Biochemist: The target is the phosphocarrier protein HPr from Micrococcales: MLERRVTVAIAEGLHARPAAMFAKLAGEQSAKVTIGKVGGEQVATDSILGVMTLGAGFGDVVLLQADDEGAAEALAVLAEYLATED

The starting nanobody, numbered sequentially along its chain, is: QVQLAETGGGLVQPGGARTLSCAASESLSKIYAMGWYRQAPGKPRELVAEIYRDGFTRYGDSLKGRFTISRDNAANTVNLQMNNLAPEDTALYYCNARRVRGGGIVDYWGQGTQVTVSS

Here is the predicted structure of the unmutated complex.
Amino acid sequence: MLERRVTVAIAEGLHARPAAMFAKLAGEQSAKVTIGKVGGEQVATDSILGVMTLGAGFGDVVLLQADDEGAAEALAVLAEYLATED
Amino acid sequence: QVQLAETGGGLVQPGGARTLSCAASESLSKIYAMGWYRQAPGKPRELVAEIYRDGFTRYGDSLKGRFTISRDNAANTVNLQMNNLAPEDTALYYCNARRVRGGGIVDYWGQGTQVTVSS
């Protein structure tokens, strides 16, 4: 199990276009990645509904987790998308 | 608009080494990922190496071990060290930068620098 804590730098948070783009990036990865707020339940990152329901906003800390082959790459792709300011 | 300038191309003998450099017009801290792609005549453009903002790197399938990507945040450059070059490495090498814009990802490309491996 690899995991990564990320502070969301997307100004509008994981809503609308950012949520769709995040889910698309997640679906392109060979490893399955989950995301959750610290202390909350983990949801699938390749589910647009799951990502939007998470309610992660600008400045929230989220936890990404993966344990399959390709997990390190998948976590890097998704974490850096969340952490890179527009 | 990110502007990218490649340097370091040229003619090299088989077995030789070469370092390519790419200078970015914006701080690397704002760039999601930077890397190198290459295109030989008649072939599609393919990933050579990519480095993410946090330092994570990835390489094209046949290239790891011979090629190393690194970055210099102070110089605002990304470098590709190429070792043990062979004729199949002959290609136009493009610097690429990827930025998050409006929730999407936008690619910026350099003009390319030619690396030719021949006797």

Structural biologist: Every effect we discuss rests on how a predicted interface is rated, so structures and outcomes alike are computed, not measured.

Biochemist: What happens when the nanobody takes R53N in CDR2, with G102R and G103N in CDR3?

Structural biologist: It is predicted to bind far more weakly. In the parent, the starting design, R53 forms a salt bridge with target E80 and hydrogen bonds with A83 and T84. The backbones of G102 and G103 bond to target D86 and Y81, respectively. The variant cannot be placed reliably, and no single change can be blamed.

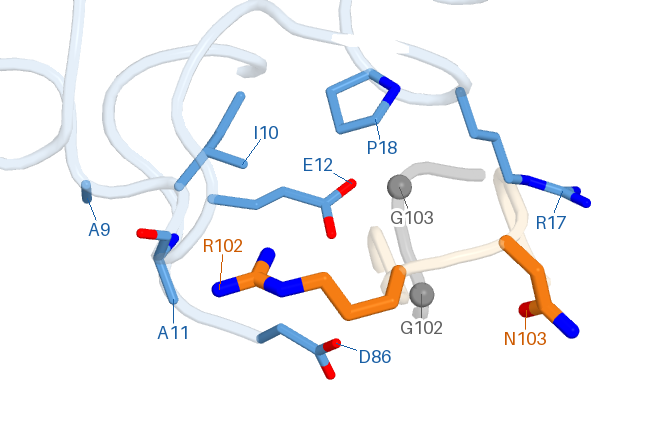
G102R and G103N laid onto the parent's pose near target R17, P18 and D86, with old side chains gray, new ones orange and target residues blue. Only one of the repeated predictions is pictured each time, with dashes for its possible hydrogen bonds; the discussion ignores those that don't recur across predictions.

Biochemist: And G102R with G103L, leaving R53 alone?

Structural biologist: The predicted effect is again strongly negative, with no dependable binding geometry. Glycine allows close approach and unusual backbone angles, so large side chains may disrupt the loop's bonds to target D86 and Y81.

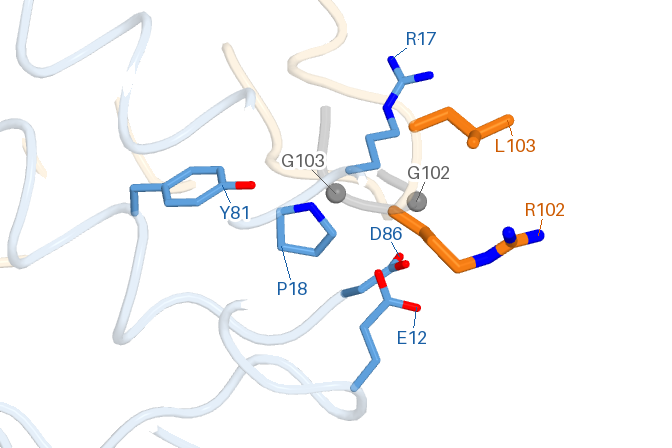
G102R and G103L laid onto the parent's pose near target R17, P18, Y81 and D86.

Biochemist: What about V100I in CDR3?

Structural biologist: That design is predicted to bind more tightly and becomes the parent. Isoleucine rests against target Y81 and T84, as valine does, and its extra carbon probably fills the space better. The binder's R53 also gains close contact with target T84.

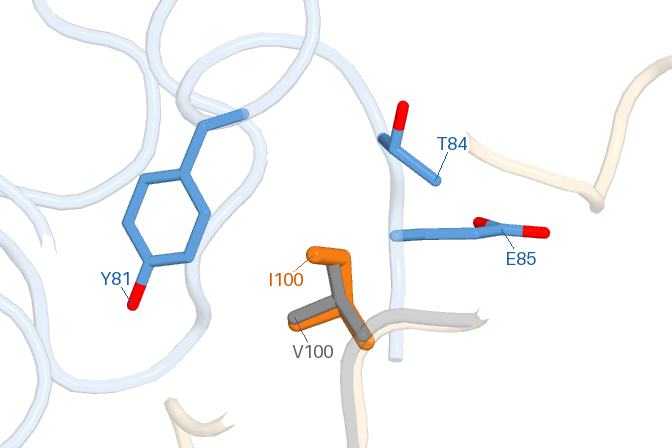
V100I beside target Y81, T84 and E85.

Biochemist: How does I100E with G104L fare?

Structural biologist: It is predicted to bind much more weakly, and its placement is uncertain. Glutamate replaces a hydrophobic contact with negative charge near the target's acidic tail. Leucine adds bulk where G104 only grazes target R17, M21 and Y81. Either could be responsible.

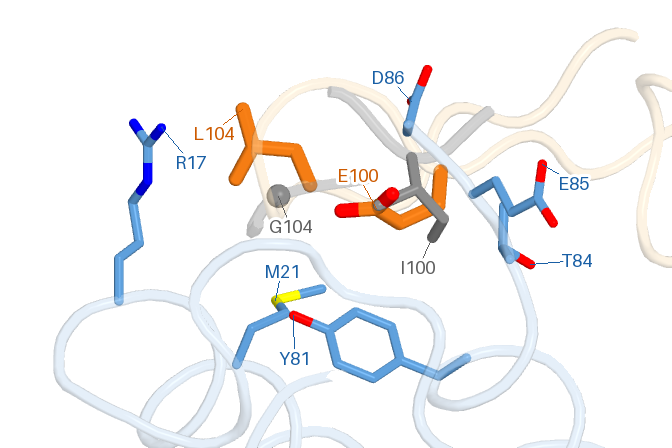
I100E and G104L with target R17, M21, Y81 and T84 to D86.

Biochemist: What does R53S do alone?

Structural biologist: Its predicted effect is negative. Serine hydrogen bonds to target E80, but the salt bridge and the contacts with T84 disappear. Arginine's charge and reach both seem useful here.

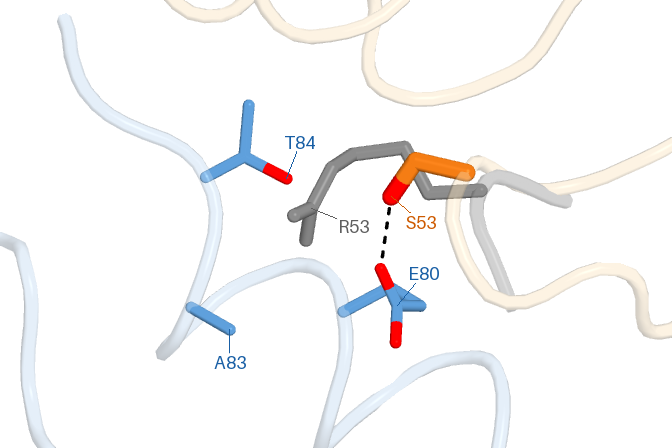
R53S beside target E80, A83 and T84.

Biochemist: Suppose R53S comes with G104V and, in CDR1, K30R?

Structural biologist: Predicted binding is far weaker, and the nanobody sits differently. S53 merely brushes target R4 and E80. Neither R30 nor V104 holds a steady contact, whereas K30 skims target T84 and E85 and G104 lies near R17, M21 and Y81. The drop exceeds that of R53S alone, suggesting that the added changes contribute.

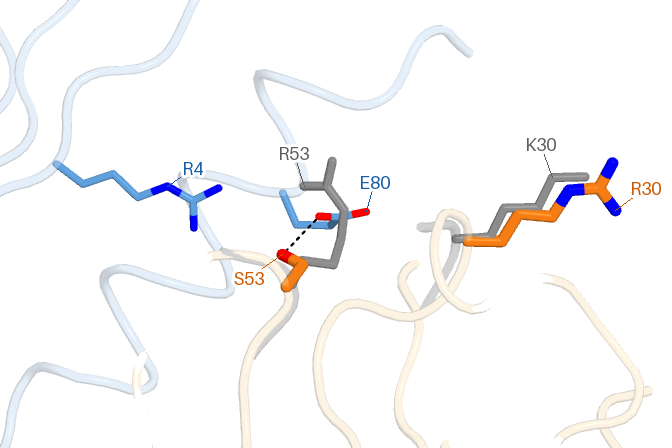
R53S and K30R with target R4 and E80, the parent laid onto the variant's pose.

Biochemist: And R99K with I100F in CDR3?

Structural biologist: The predicted effect is strongly negative, leaving no trustworthy arrangement. The parent's R99 has only glancing contact with target E85 and D86, and lysine keeps its charge. I suspect phenylalanine fits poorly against target Y81 and T84, but the changes are not separated.

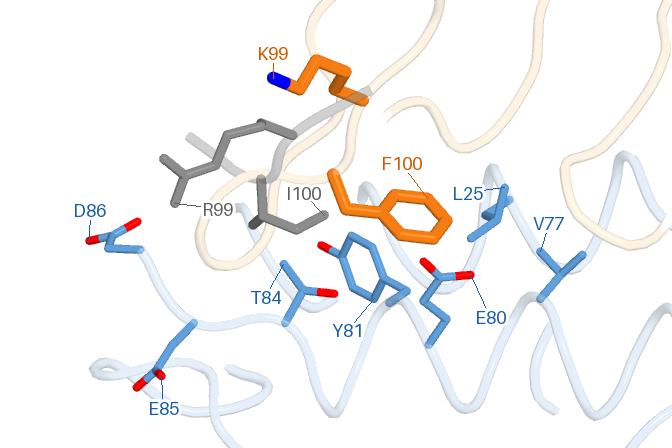
R99K and I100F with target residues including Y81, T84, E85 and D86.

Biochemist: What comes of I100G, G102W and G104V together?

Structural biologist: That design is predicted to bind far more weakly, with its position unresolved. It removes the side chain lying against target Y81 and T84 and enlarges two glycines, including the one bonded to target D86. Lost contact and crowding are both plausible.

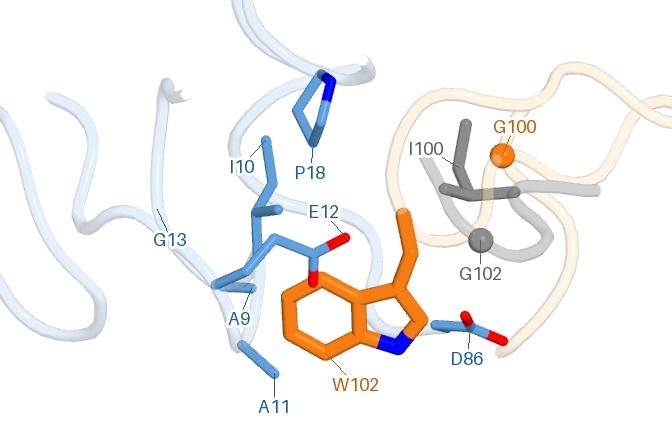
I100G and G102W laid onto the parent's pose, with target A9 to G13, P18 and D86.

Biochemist: How about Y32W in CDR1 with R53P?

Structural biologist: The predicted effect is negative. Like tyrosine, W32 bonds to the backbone of target V77 and lies against E80 and Y81, and it adds contact with L25 and V77. P53 touches target E80 but loses the salt bridge and the hold on T84. That loss may mask any benefit from tryptophan.

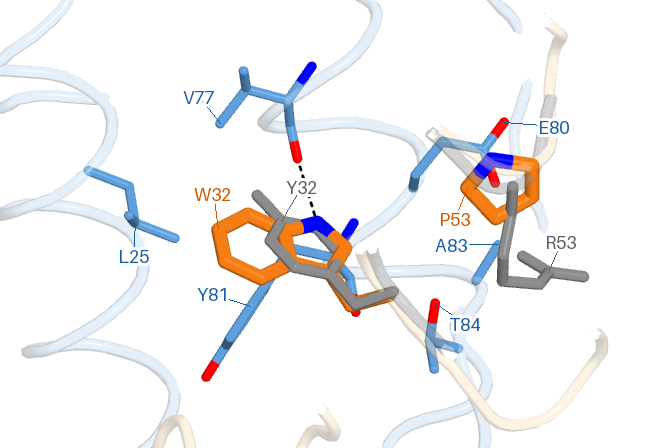
Y32W and R53P with target L25, V77, E80, Y81, A83 and T84.

Biochemist: What does I105T do in CDR3?

Structural biologist: It is predicted to bind much more weakly, without a reliable placement. I105 covers target M21 and L25, a hydrophobic patch that the smaller, polar threonine probably suits poorly.

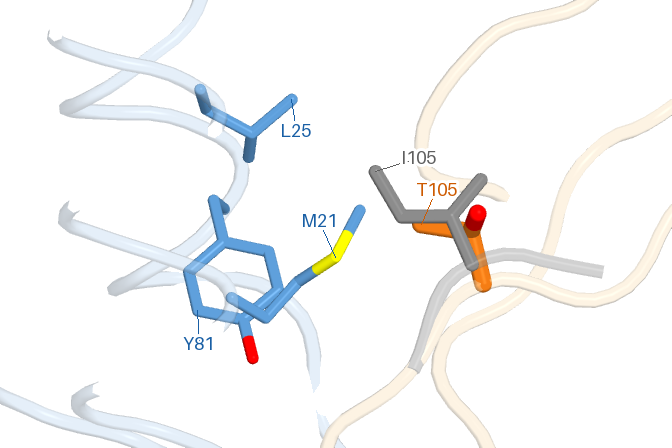
I105T beside target M21, L25 and Y81.

Biochemist: And D54A with R58K in CDR2?

Structural biologist: The predicted effect is positive, so this becomes the parent. D54 forms a salt bridge with target R4 but also sits near the like charge of E80. Alanine gives up both and only brushes E80. K58 preserves arginine's salt bridge with target E73, while R53 loses some close contact with E80. Relief of repulsion may explain the gain, though neither change is isolated.

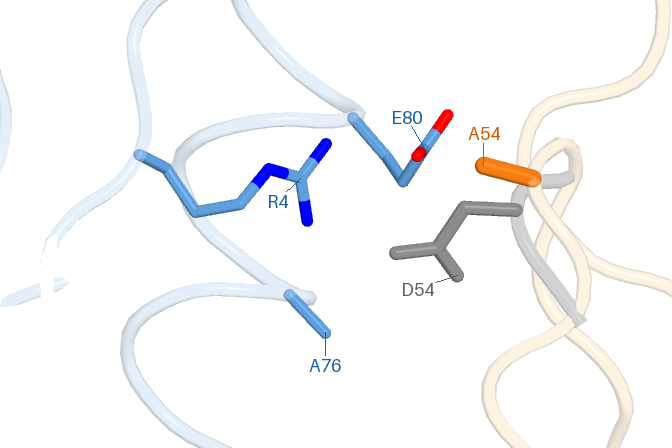
D54A beside target R4, A76 and E80.

Biochemist: What about K30R, R53S and G103A?

Structural biologist: Together they are predicted to bind far more weakly. R30, like lysine, only skims target T84 and E85. A103 keeps the backbone bond to target Y81 and adds contact with R17 and P18. S53 trades the salt bridge with target E80 for a hydrogen bond and loses A83 and T84, making it a likely contributor.

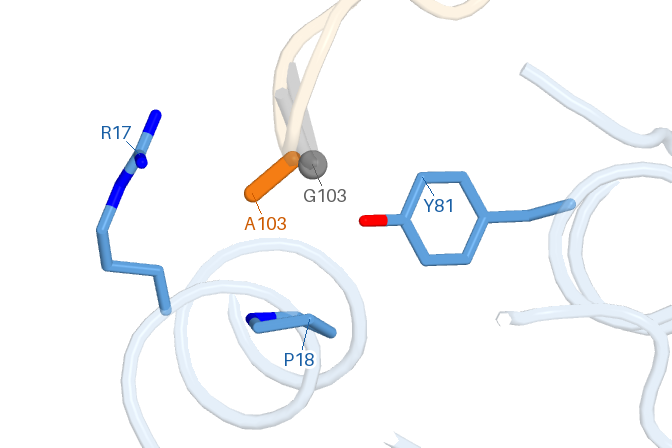
G103A beside target R17, P18 and Y81.

Biochemist: And K30R and G103A with I105L, keeping R53?

Structural biologist: This design is predicted to bind more tightly and is the new parent. R30 now forms a salt bridge with target E85 and bonds to the backbone of D86. A103 again meets target R17 and P18 while holding Y81, and L105 stays on M21 but leaves L25. Credit cannot be divided, though K30R and G103A are evidently tolerated in this setting.

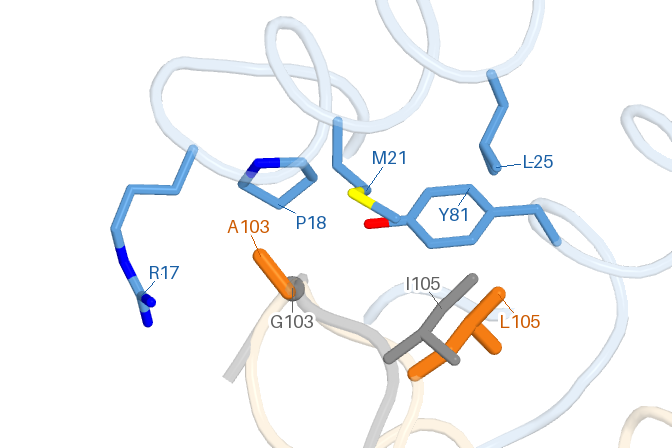
G103A and I105L with target R17, P18, M21, L25 and Y81.

Biochemist: What follows from A103E?

Structural biologist: The predicted effect is strongly negative, and the binding geometry becomes uncertain. Target R17 might seem a partner for glutamate, but the space beside R17, P18 and Y81 probably admits only a small residue. That also fits the designs carrying asparagine or leucine here.

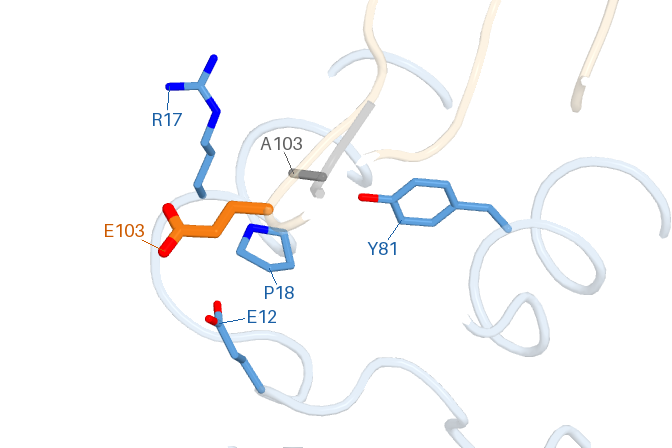
A103E with target E12, R17, P18 and Y81.

Biochemist: How does F56K in CDR2 fare?

Structural biologist: It is predicted to bind far more weakly, with no settled placement. F56 lies across target A72, E73 and A76. Lysine could in principle pair with E73, but this helix face apparently prefers a broad nonpolar ring.

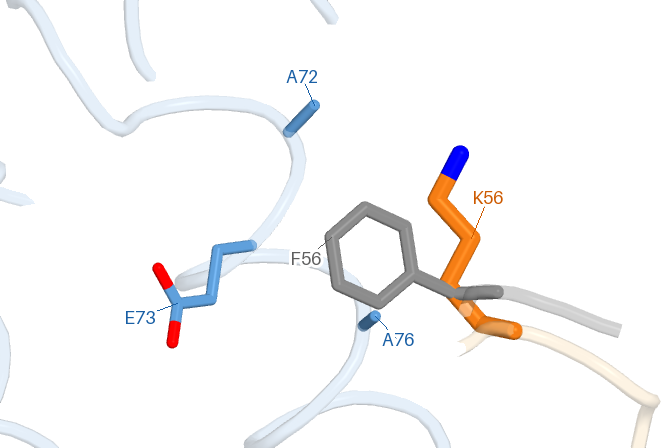
F56K beside target A72, E73 and A76.

Biochemist: And Y52F, also in CDR2?

Structural biologist: The predicted effect is negative. Both rings rest on target V77 and E80, so the contacts do not explain why losing the hydroxyl matters.

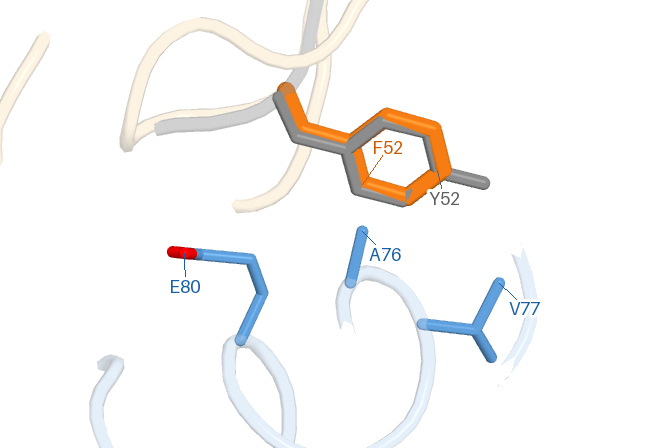
Y52F beside target A76, V77 and E80.

Biochemist: What about G102K?

Structural biologist: It is predicted to bind much more weakly, although the backbone bond to target D86 survives. The contacts offer no explanation. Designs with arginine or tryptophan here also fall sharply, so the loop may need glycine's flexibility or small size.

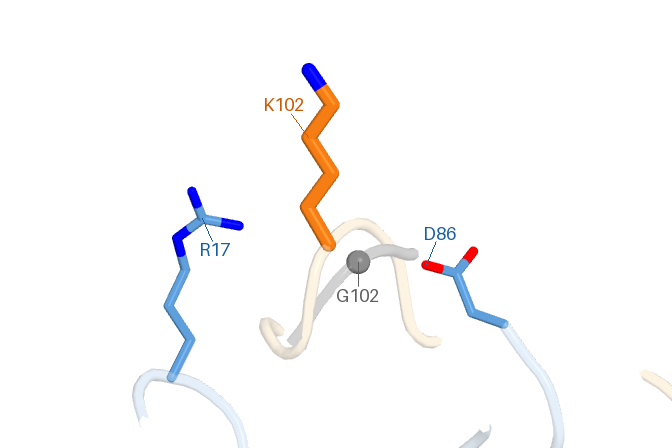
G102K beside target R17 and D86.

Biochemist: Which design is best overall?

Structural biologist: The one carrying K30R, D54A, R58K, V100I, G103A and I105L. It has a confidently modelled interface and is predicted to bind far more tightly than the starting nanobody.

Its sequence is: QVQLAETGGGLVQPGGARTLSCAASESLSRIYAMGWYRQAPGKPRELVAEIYRAGFTKYGDSLKGRFTISRDNAANTVNLQMNNLAPEDTALYYCNARRIRGAGLVDYWGQGTQVTVSS

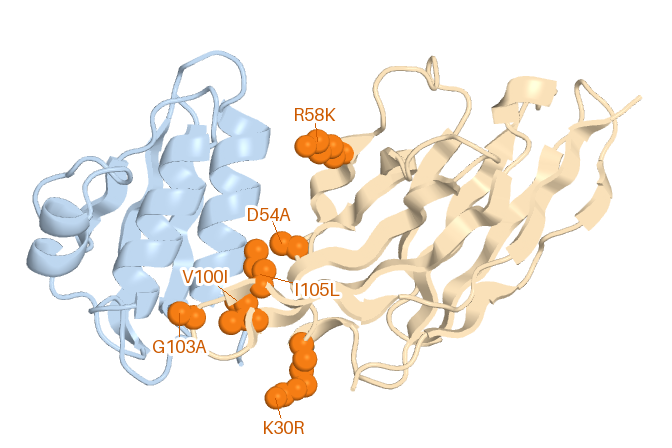
The whole final complex, with the target pale blue, the binder pale orange and side chains that differ from the start as orange spheres.

Biochemist: So what does this target want from a binder?

Structural biologist: The predictions favor positive side chains facing its acidic residues: above all binder R53 at target E80, along with K58 at E73 and R30 at E85. They favor aromatic rings along the helix from target A72 to Y81, supplied by binder Y32, Y52 and F56, with tyrosine preferred over phenylalanine at 52. In CDR3, they favor isoleucine at 100 against target Y81 and T84, and leucine or isoleucine at 105 against M21.

They also favor keeping the loop tip small, with glycine at binder positions 102 and 104 and alanine or glycine at 103, where the backbone bonds to target Y81. The things to avoid are bulk at that tip, a shortened side chain at 53, polar replacements at 56 or 105, and possibly negative charge at 54, beside target E80.